Q: The target is a DUF7683 domain-containing protein from Nocardiaceae, or possibly one domain of it: MNYLEAYDKKTGILVVEYPLHNVELTALKKMLGIDEGIEIYGCDVSPTQAATLGEYINKPFQVDETCDYQIGFHRE

The starting binder is a nanobody, numbered sequentially along its chain: QLQLVESGGGLVQAGGSLRLSCTASGSSRGMGWFRQGPGKEREFVAYIILSKDRTYYADSVKGRFTISRDNAKNTLYLQMNSLKSEDTAVYYCAAQSLGLPPELVWGKGTRVTVSS

Co-folded model of the target and the binder:
């Protein structure tokens, strides 16, 4: 499962993870402008990109300006 | 379960130095230090993201405190220099668990007292 991860800008502590539903890895790379051969996990996600990913979050989502965003993965 | 054991606290005069240690029983996303002064809420001091070796500091301690780790010993350090009376607090080691939801695990704390 791919996640949108929110990290506190001042502390670096992970605040929350949002599961990304109904979206494949290939599509995520295209949305983020990342070449197919490049690892997506740990890559920074801009506020505009994070807002776009809100479509794949199964609850209301608004970009938090106090956070930095990245893509994460959890298998179990 | 992830367990954290702090050491190194004590009494020190203003302008002095102390080094705190925290040994972790397992893996985490990151480790850091918080502190709680008398009559105050617990506040952030410093944090390191273990996978990226990236460090963060509260503005009040930048330039005076240095966070570091020894991966072989699974031990986190806080070097505190140029100590001030306002640094008097119980210092807590914290680590962020690898599970979901991402929660902080806390040590029991070590007391630092800075006398003038």
């Amino acid at each position: 499962m791919n996640y949108l991860e929110a990290y506190d800008k001042k502390t670096g502590i992970l605040v929350v993870e949002y599961p990304l539903h109904n979206v494949e890895l290939t599509a995520l790379k295209k949305m983020l402008g990342i070449d197919e051969g490049i690892e997506i996990y740990g890559c920074d996600v801009s506020p505009t990109q994070a807002a776009t990913l809100g479509e794949y979050i199964n609850k209301p989502f608004q970009v938090d300006e106090t956070c930095d965003y990245q893509i994460g993965f959890h298998r179990e | 379960q992830l367990q954290l054991v702090e050491s190194g606290g004590g009494l020190v005069q203003a302008g002095g130095s102390l080094r705190l240690s925290c040994t972790a029983s397992g893996s985490s996303r990151g480790m850091g230090w918080f502190r709680q002064g008398p009559g105050k809420e617990r506040e952030f001091v410093a944090y390191i993201i273990l996978s990226k070796d990236r460090t963060y500091y509260a503005d009040s301690v930048k330039g005076r405190f240095t966070i570091s780790r020894d991966n072989a010993k699974n031990t986190l350090y806080l070097q505190m220099n140029s100590l001030k009376s306002e640094d008097t607090a119980v210092y807590y080691c914290a680590a962020q668990s690898l599970g979901l939801p991402p929660e902080l695990v806390w040590g029991k704390g070590t007391r630092v007292t800075v006398s003038s």

A: Every structure and outcome here reflects a computer prediction of the interface, not a laboratory measurement.

Q: What does R29→K/L100→S do to the binder?

A: It is predicted to weaken binding. Binder R29 forms a salt bridge with target E17, hydrogen-bonds to H74 and rests against L14. Lysine keeps only L14 and pairs with target E5 instead. The small serine also gives up leucine's packing against target Y3, E17 and H74, so either change could be responsible. The starting design remains the parent.

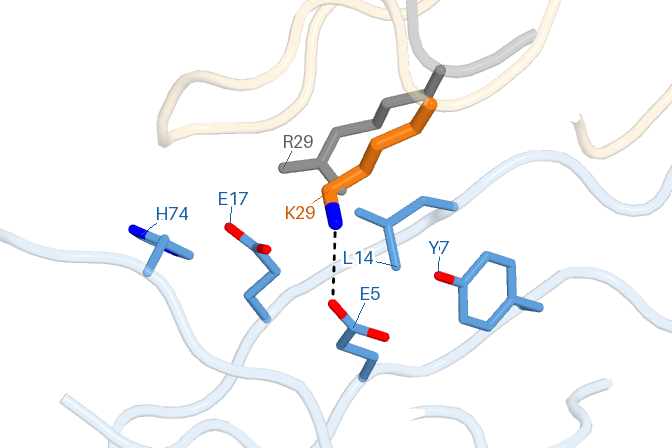
R29→K near target E5, L14, E17 and H74, with the old side chain gray, the new one orange and target residues blue. The close-ups each come from a single predicted structure, whose polar contacts are dashed; a bond that most other predictions lack is treated as absent in the text.

Q: What about L50→F/S51→N/G99→R/L100→T?

A: This mutant is predicted to strengthen binding and becomes the parent. The new side chains explain little: F50 and R99 make no lasting contact, and N51 and T100 only graze the target. The gain may be indirect, since binder K52 now forms a salt bridge with target D44, while binder I49 and P102 settle against target Y7 and E17, respectively.

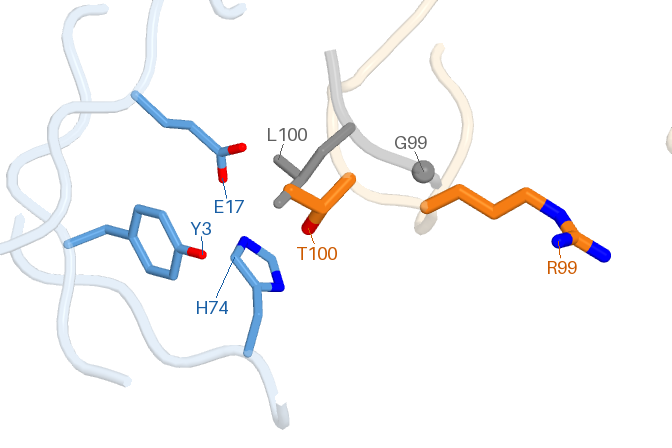
L100→T/G99→R with target Y3, E17 and H74.

Q: How does Y56→N/L98→V/L104→T fare?

A: It is predicted to weaken binding greatly, and no reliable pose emerges. In the parent, Y56 lies against the target's K10, T11 and G12 loop, whereas L98 and L104 hardly reach the target. Losing the broad aromatic ring is the likeliest cause, though it is not tested alone.

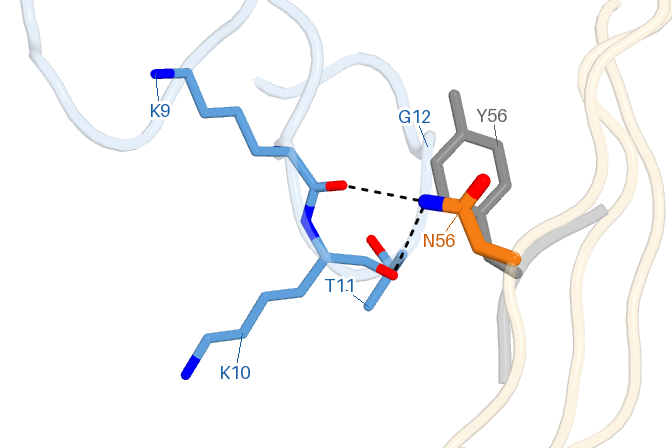
Y56→N beside target K9, K10, T11 and G12.

Q: And R29→D/Y47→V/K52→V/T100→H?

A: Binding is predicted to weaken sharply, leaving the binder's placement uncertain. The parent's R29 pairs with target E5 and E17, and its K52 with target D44. Aspartate reverses one positive charge and valine removes the other, which probably suits this acidic surface poorly. The binder also loses the Y47 ring that covers target G12 and I13.

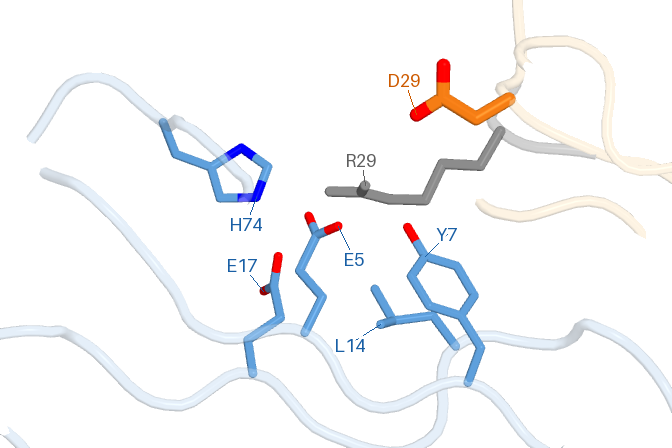
R29→D laid onto the parent's pose, with target E5, L14, E17 and H74.

Q: What happens with R29→D/Q96→I/L98→F/T100→Y?

A: These changes are also predicted to weaken binding greatly, with no dependable pose. Aspartate again replaces the arginine facing the target's glutamates, and isoleucine cannot reproduce binder Q96's hydrogen bond to the backbone of target L14. The new aromatic rings replace residues with only marginal contacts, and their effect cannot be separated out.

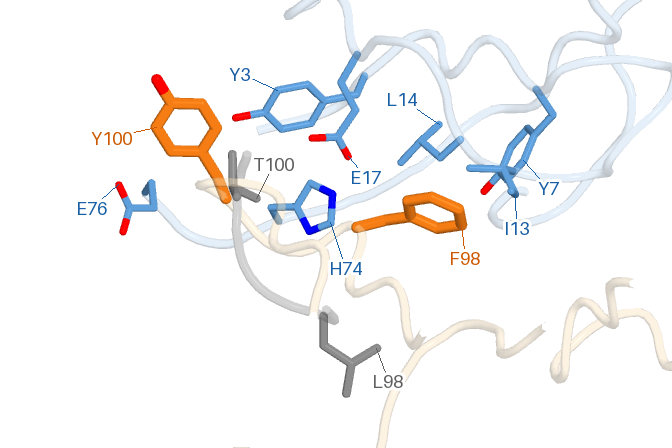
T100→Y/L98→F laid onto the parent's pose, with target residues including Y3, E17 and H74.

Q: What does I49→Q/Q96→N do?

A: Predicted binding is about unchanged, so the parent stays. Binder Q49 keeps isoleucine's contact with target Y7 and adds packing and a hydrogen bond at the backbone of G12. The shorter N96 still hydrogen-bonds to target L14 but no longer packs against it. Elsewhere, binder R54 pairs with target D44 and binder L104 meets target I13. Gains and losses may cancel.

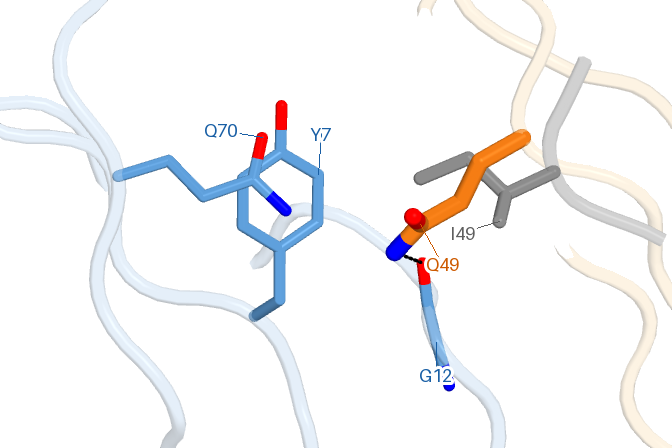
I49→Q with target Y7, G12 and Q70.

Q: How about R29→S/L98→V/P102→T?

A: The mutant is predicted to weaken binding severely and cannot be placed with confidence. Serine lacks the reach and charge for R29's salt bridges to target E5 and E17, and threonine removes the rigid proline ring resting on target L14 and E17. Both losses plausibly contribute.

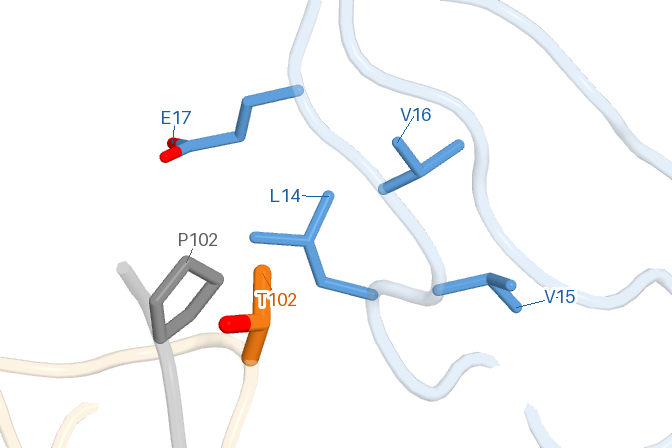
P102→T alongside target L14, V15, V16 and E17.

Q: And Y47→F/Y56→T/Q96→V/P102→I?

A: A large weakening of binding is predicted, again without a trustworthy pose. In the parent, these residues together hold the target loop from K10 to L14. Threonine offers less surface than Y56, and valine cannot make Q96's side-chain hydrogen bond. Disturbing so much of that grip at once probably explains the result.

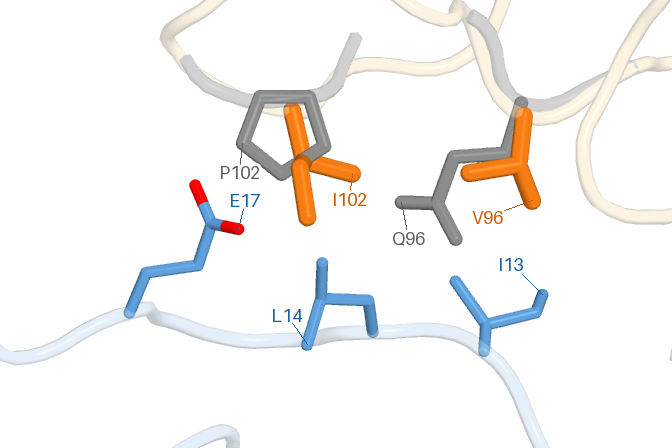
P102→I/Q96→V laid onto the parent's pose, with target I13, L14 and E17.

Q: What comes of R29→K/N51→S/T100→G?

A: It is predicted to weaken binding greatly. Binder K29 keeps the salt bridge to target E17 but loses E5, L14 and H74, suggesting that charge alone cannot replace arginine's broad, hydrogen-bonding tip. Binder positions 51 and 100 have little contact before or after. However, binder K52 also loses its hydrogen bond to target G42, and binder P102 its packing against target E17.

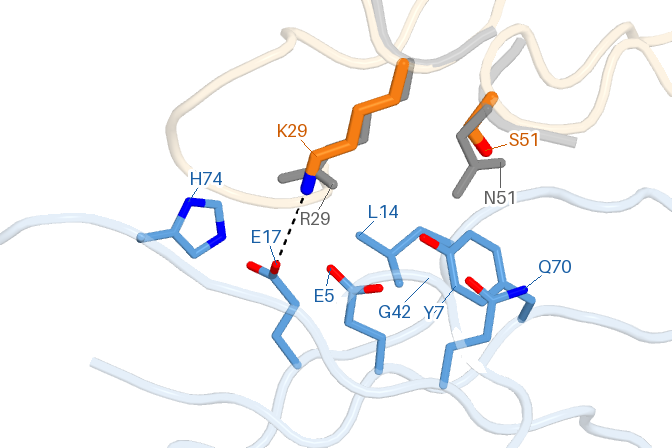
R29→K/N51→S with target residues including E5, E17, G42, Q70 and H74.

Q: What is the outcome for I49→E/K52→R/P102→G?

A: Binding is predicted to weaken. Binder E49 only skims target Y7, where isoleucine sits firmly. R52 leans on target Q70, giving up lysine's salt bridge to D44 and hydrogen bond to G42 despite having the same charge. G102 trades proline's packing for a backbone hydrogen bond with target L14. New contacts from binder P101 and L104 apparently do not compensate.

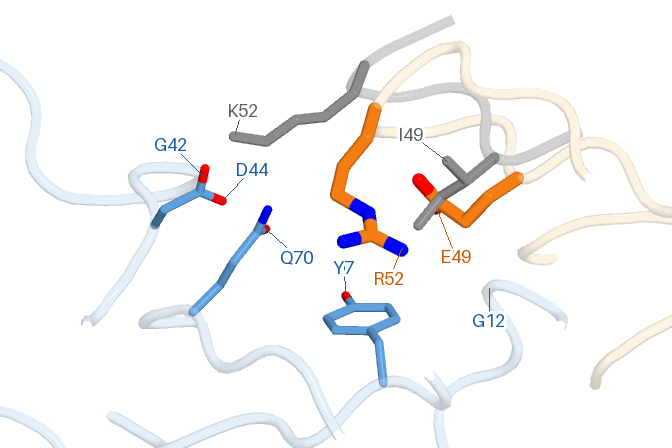
K52→R/I49→E with target Y7, G12, G42, D44 and Q70.

Q: How does I49→Q/Q96→D/T100→S fare?

A: It is predicted to strengthen binding, and all three changes carry forward. Binder Q49 retains target Y7, adds packing against G12, and uses its amide to hydrogen-bond with the G12 backbone and Q70. Binder N51 takes over K52's hydrogen bond to target G42, and binder F44 meets target I13. These gains may outweigh D96 losing the hydrogen bond to target L14, while S100 stays peripheral. Since I49→Q also appears in the neutral mutant, any benefit seems to depend on its company.

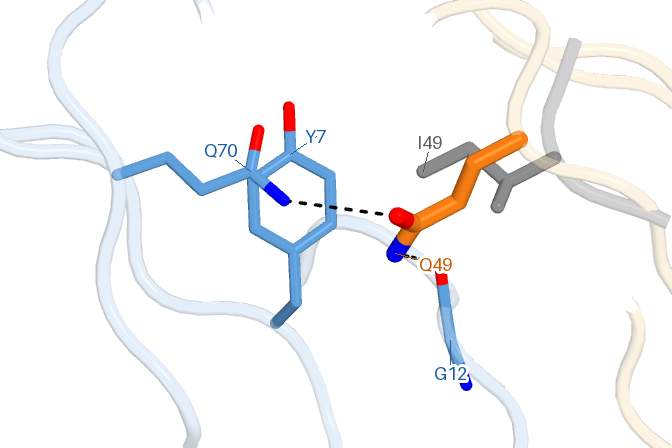
I49→Q among target Y7, G12 and Q70.

Q: What about Y56→L/D96→S on this parent?

A: This pair is predicted to weaken binding. The local contacts do not show why: binder L56 still lies against target T11 and G12, and S96, like aspartate, only brushes target L14. The cost may lie elsewhere, as the parent's recent gains with target Q70 and I13 disappear, and the hydrogen bond to target G42 passes from binder N51 back to K52.

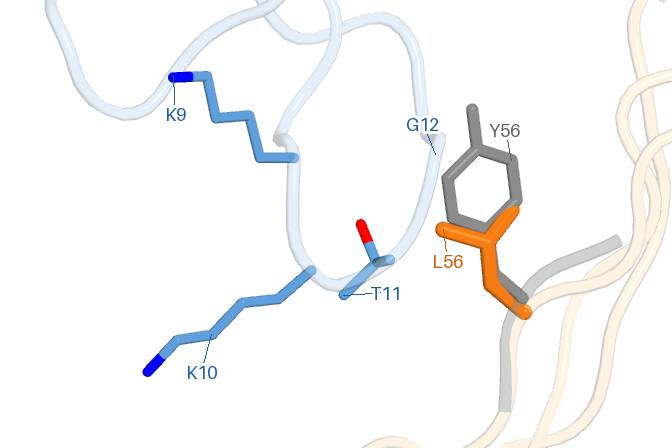
Y56→L beside target K9, K10, T11 and G12.

Q: And Y56→S/P102→V?

A: Here too, binding is predicted to weaken. Binder S56 touches target T11 and hydrogen-bonds to its backbone, but loses tyrosine's contact with G12. V102 covers the same target stretch as proline, L14 to E17, and binder N51 lets go of target G42. Reduced coverage of the loop is a plausible cause, although proline's rigidity may matter too.

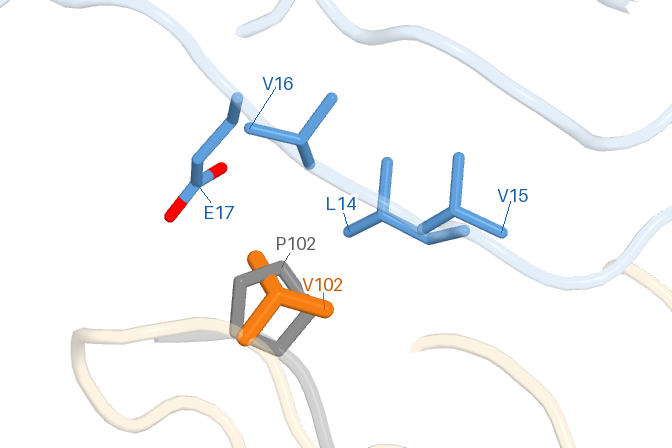
P102→V alongside target L14, V15, V16 and E17.

Q: What does R29→F/R54→Y do?

A: It is predicted to weaken binding drastically, with no credible placement. The parent's R29 forms salt bridges with target E5 and E17, and its R54 with target D44. Aromatic rings supply bulk without charge, so the loss of these pairings is the likely explanation.

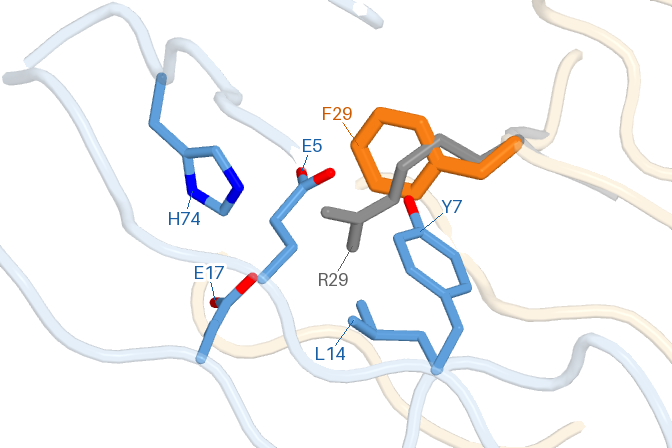
R29→F laid onto the parent's pose, with target E5, Y7, E17 and H74.

Q: How about Q49→T/Y56→T/S100→N/P102→F?

A: Binding is predicted to weaken greatly, and the pose is unresolved. Threonine is probably too short to reproduce Q49's hydrogen bonds to target G12 and Q70, or Y56's coverage of the loop. Phenylalanine may crowd target L14 to E17, where compact proline fits. No single change can be blamed.

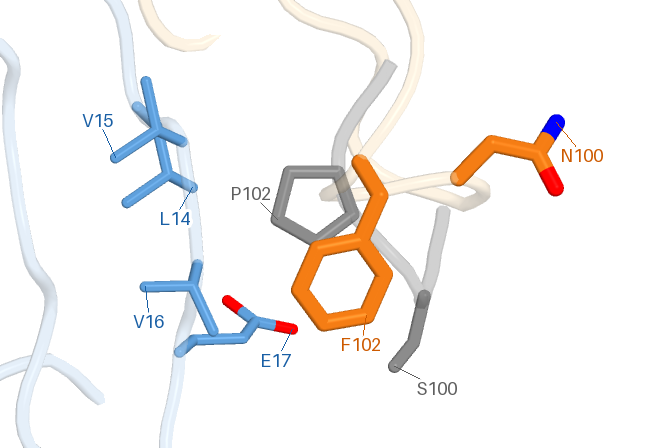
P102→F/S100→N laid onto the parent's pose, with target L14, V15, V16 and E17.

Q: What happens with Q49→L/D96→Q?

A: The mutant is predicted to strengthen binding and replaces the parent. Restored Q96 again packs against target L14 and hydrogen-bonds to its backbone, which the shorter aspartate does not. L49 gives up glutamine's hydrogen bonds but keeps a hydrophobic contact with target Y7. Binder R29 also gains packing and a hydrogen bond with that tyrosine, while releasing target E17. The renewed hold on L14 and added contact around Y7 may both help.

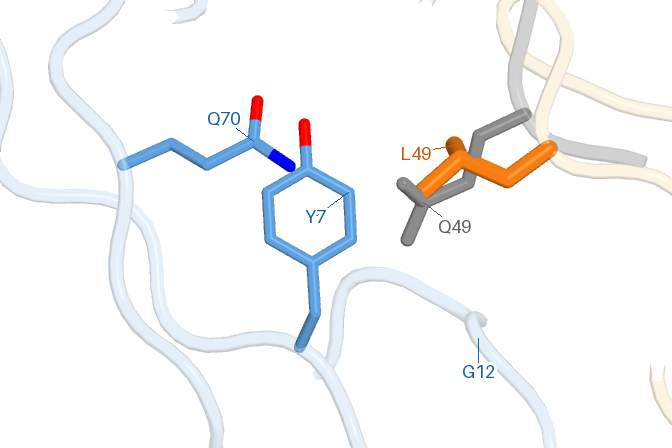
Q49→L with target Y7, G12 and Q70.

Q: Which design is best overall?

A: That last mutant, which is predicted to bind far more strongly than the start and has a confidently modelled interface. It carries I49→L/L50→F/S51→N/G99→R/L100→S, and its sequence is: QLQLVESGGGLVQAGGSLRLSCTASGSSRGMGWFRQGPGKEREFVAYILFNKDRTYYADSVKGRFTISRDNAKNTLYLQMNSLKSEDTAVYYCAAQSLRSPPELVWGKGTRVTVSS

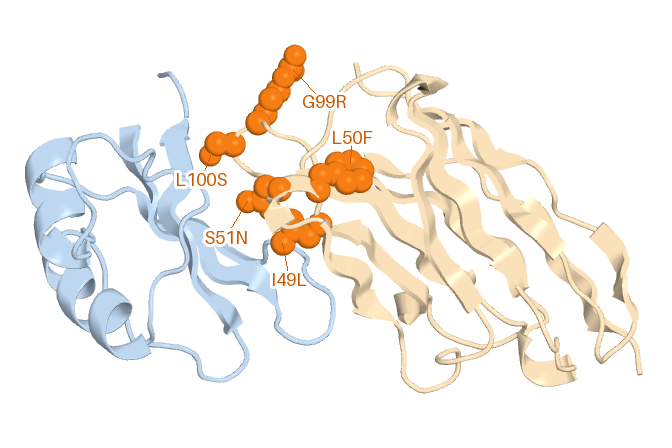
The whole final complex, with the target pale blue, the binder pale orange and side chains that differ from the start as orange spheres.

Q: So what does this target want from a binder?

A: The predictions favor positive charges facing its acidic residues: arginine at binder position 29, pairing with target E5 and lying against Y7 and L14, and lysine at 52, reaching target D44 and G42. They also favor aromatic coverage of the target's K10 to I13 loop by binder F34, F44, Y47 and Y56, though the first two are never varied. Binder Q96 bonds to the backbone of target L14, compact P102 rests on target L14 and E17, and L49 meets target Y7. Small polar residues fit at binder positions 51 and 100, hydrogen-bonding to target Q70 and E17, respectively.

Binder positions 49, 96 and 100 accept some variety, depending on the combination. The predictions argue against removing or reversing the positive charges, swapping arginine and lysine, shrinking the tyrosines or replacing P102. Every mutant altering binder R29, Y47, K52, Y56 or P102 is predicted to weaken binding, although each contains other changes, so the individual contributions remain inferences.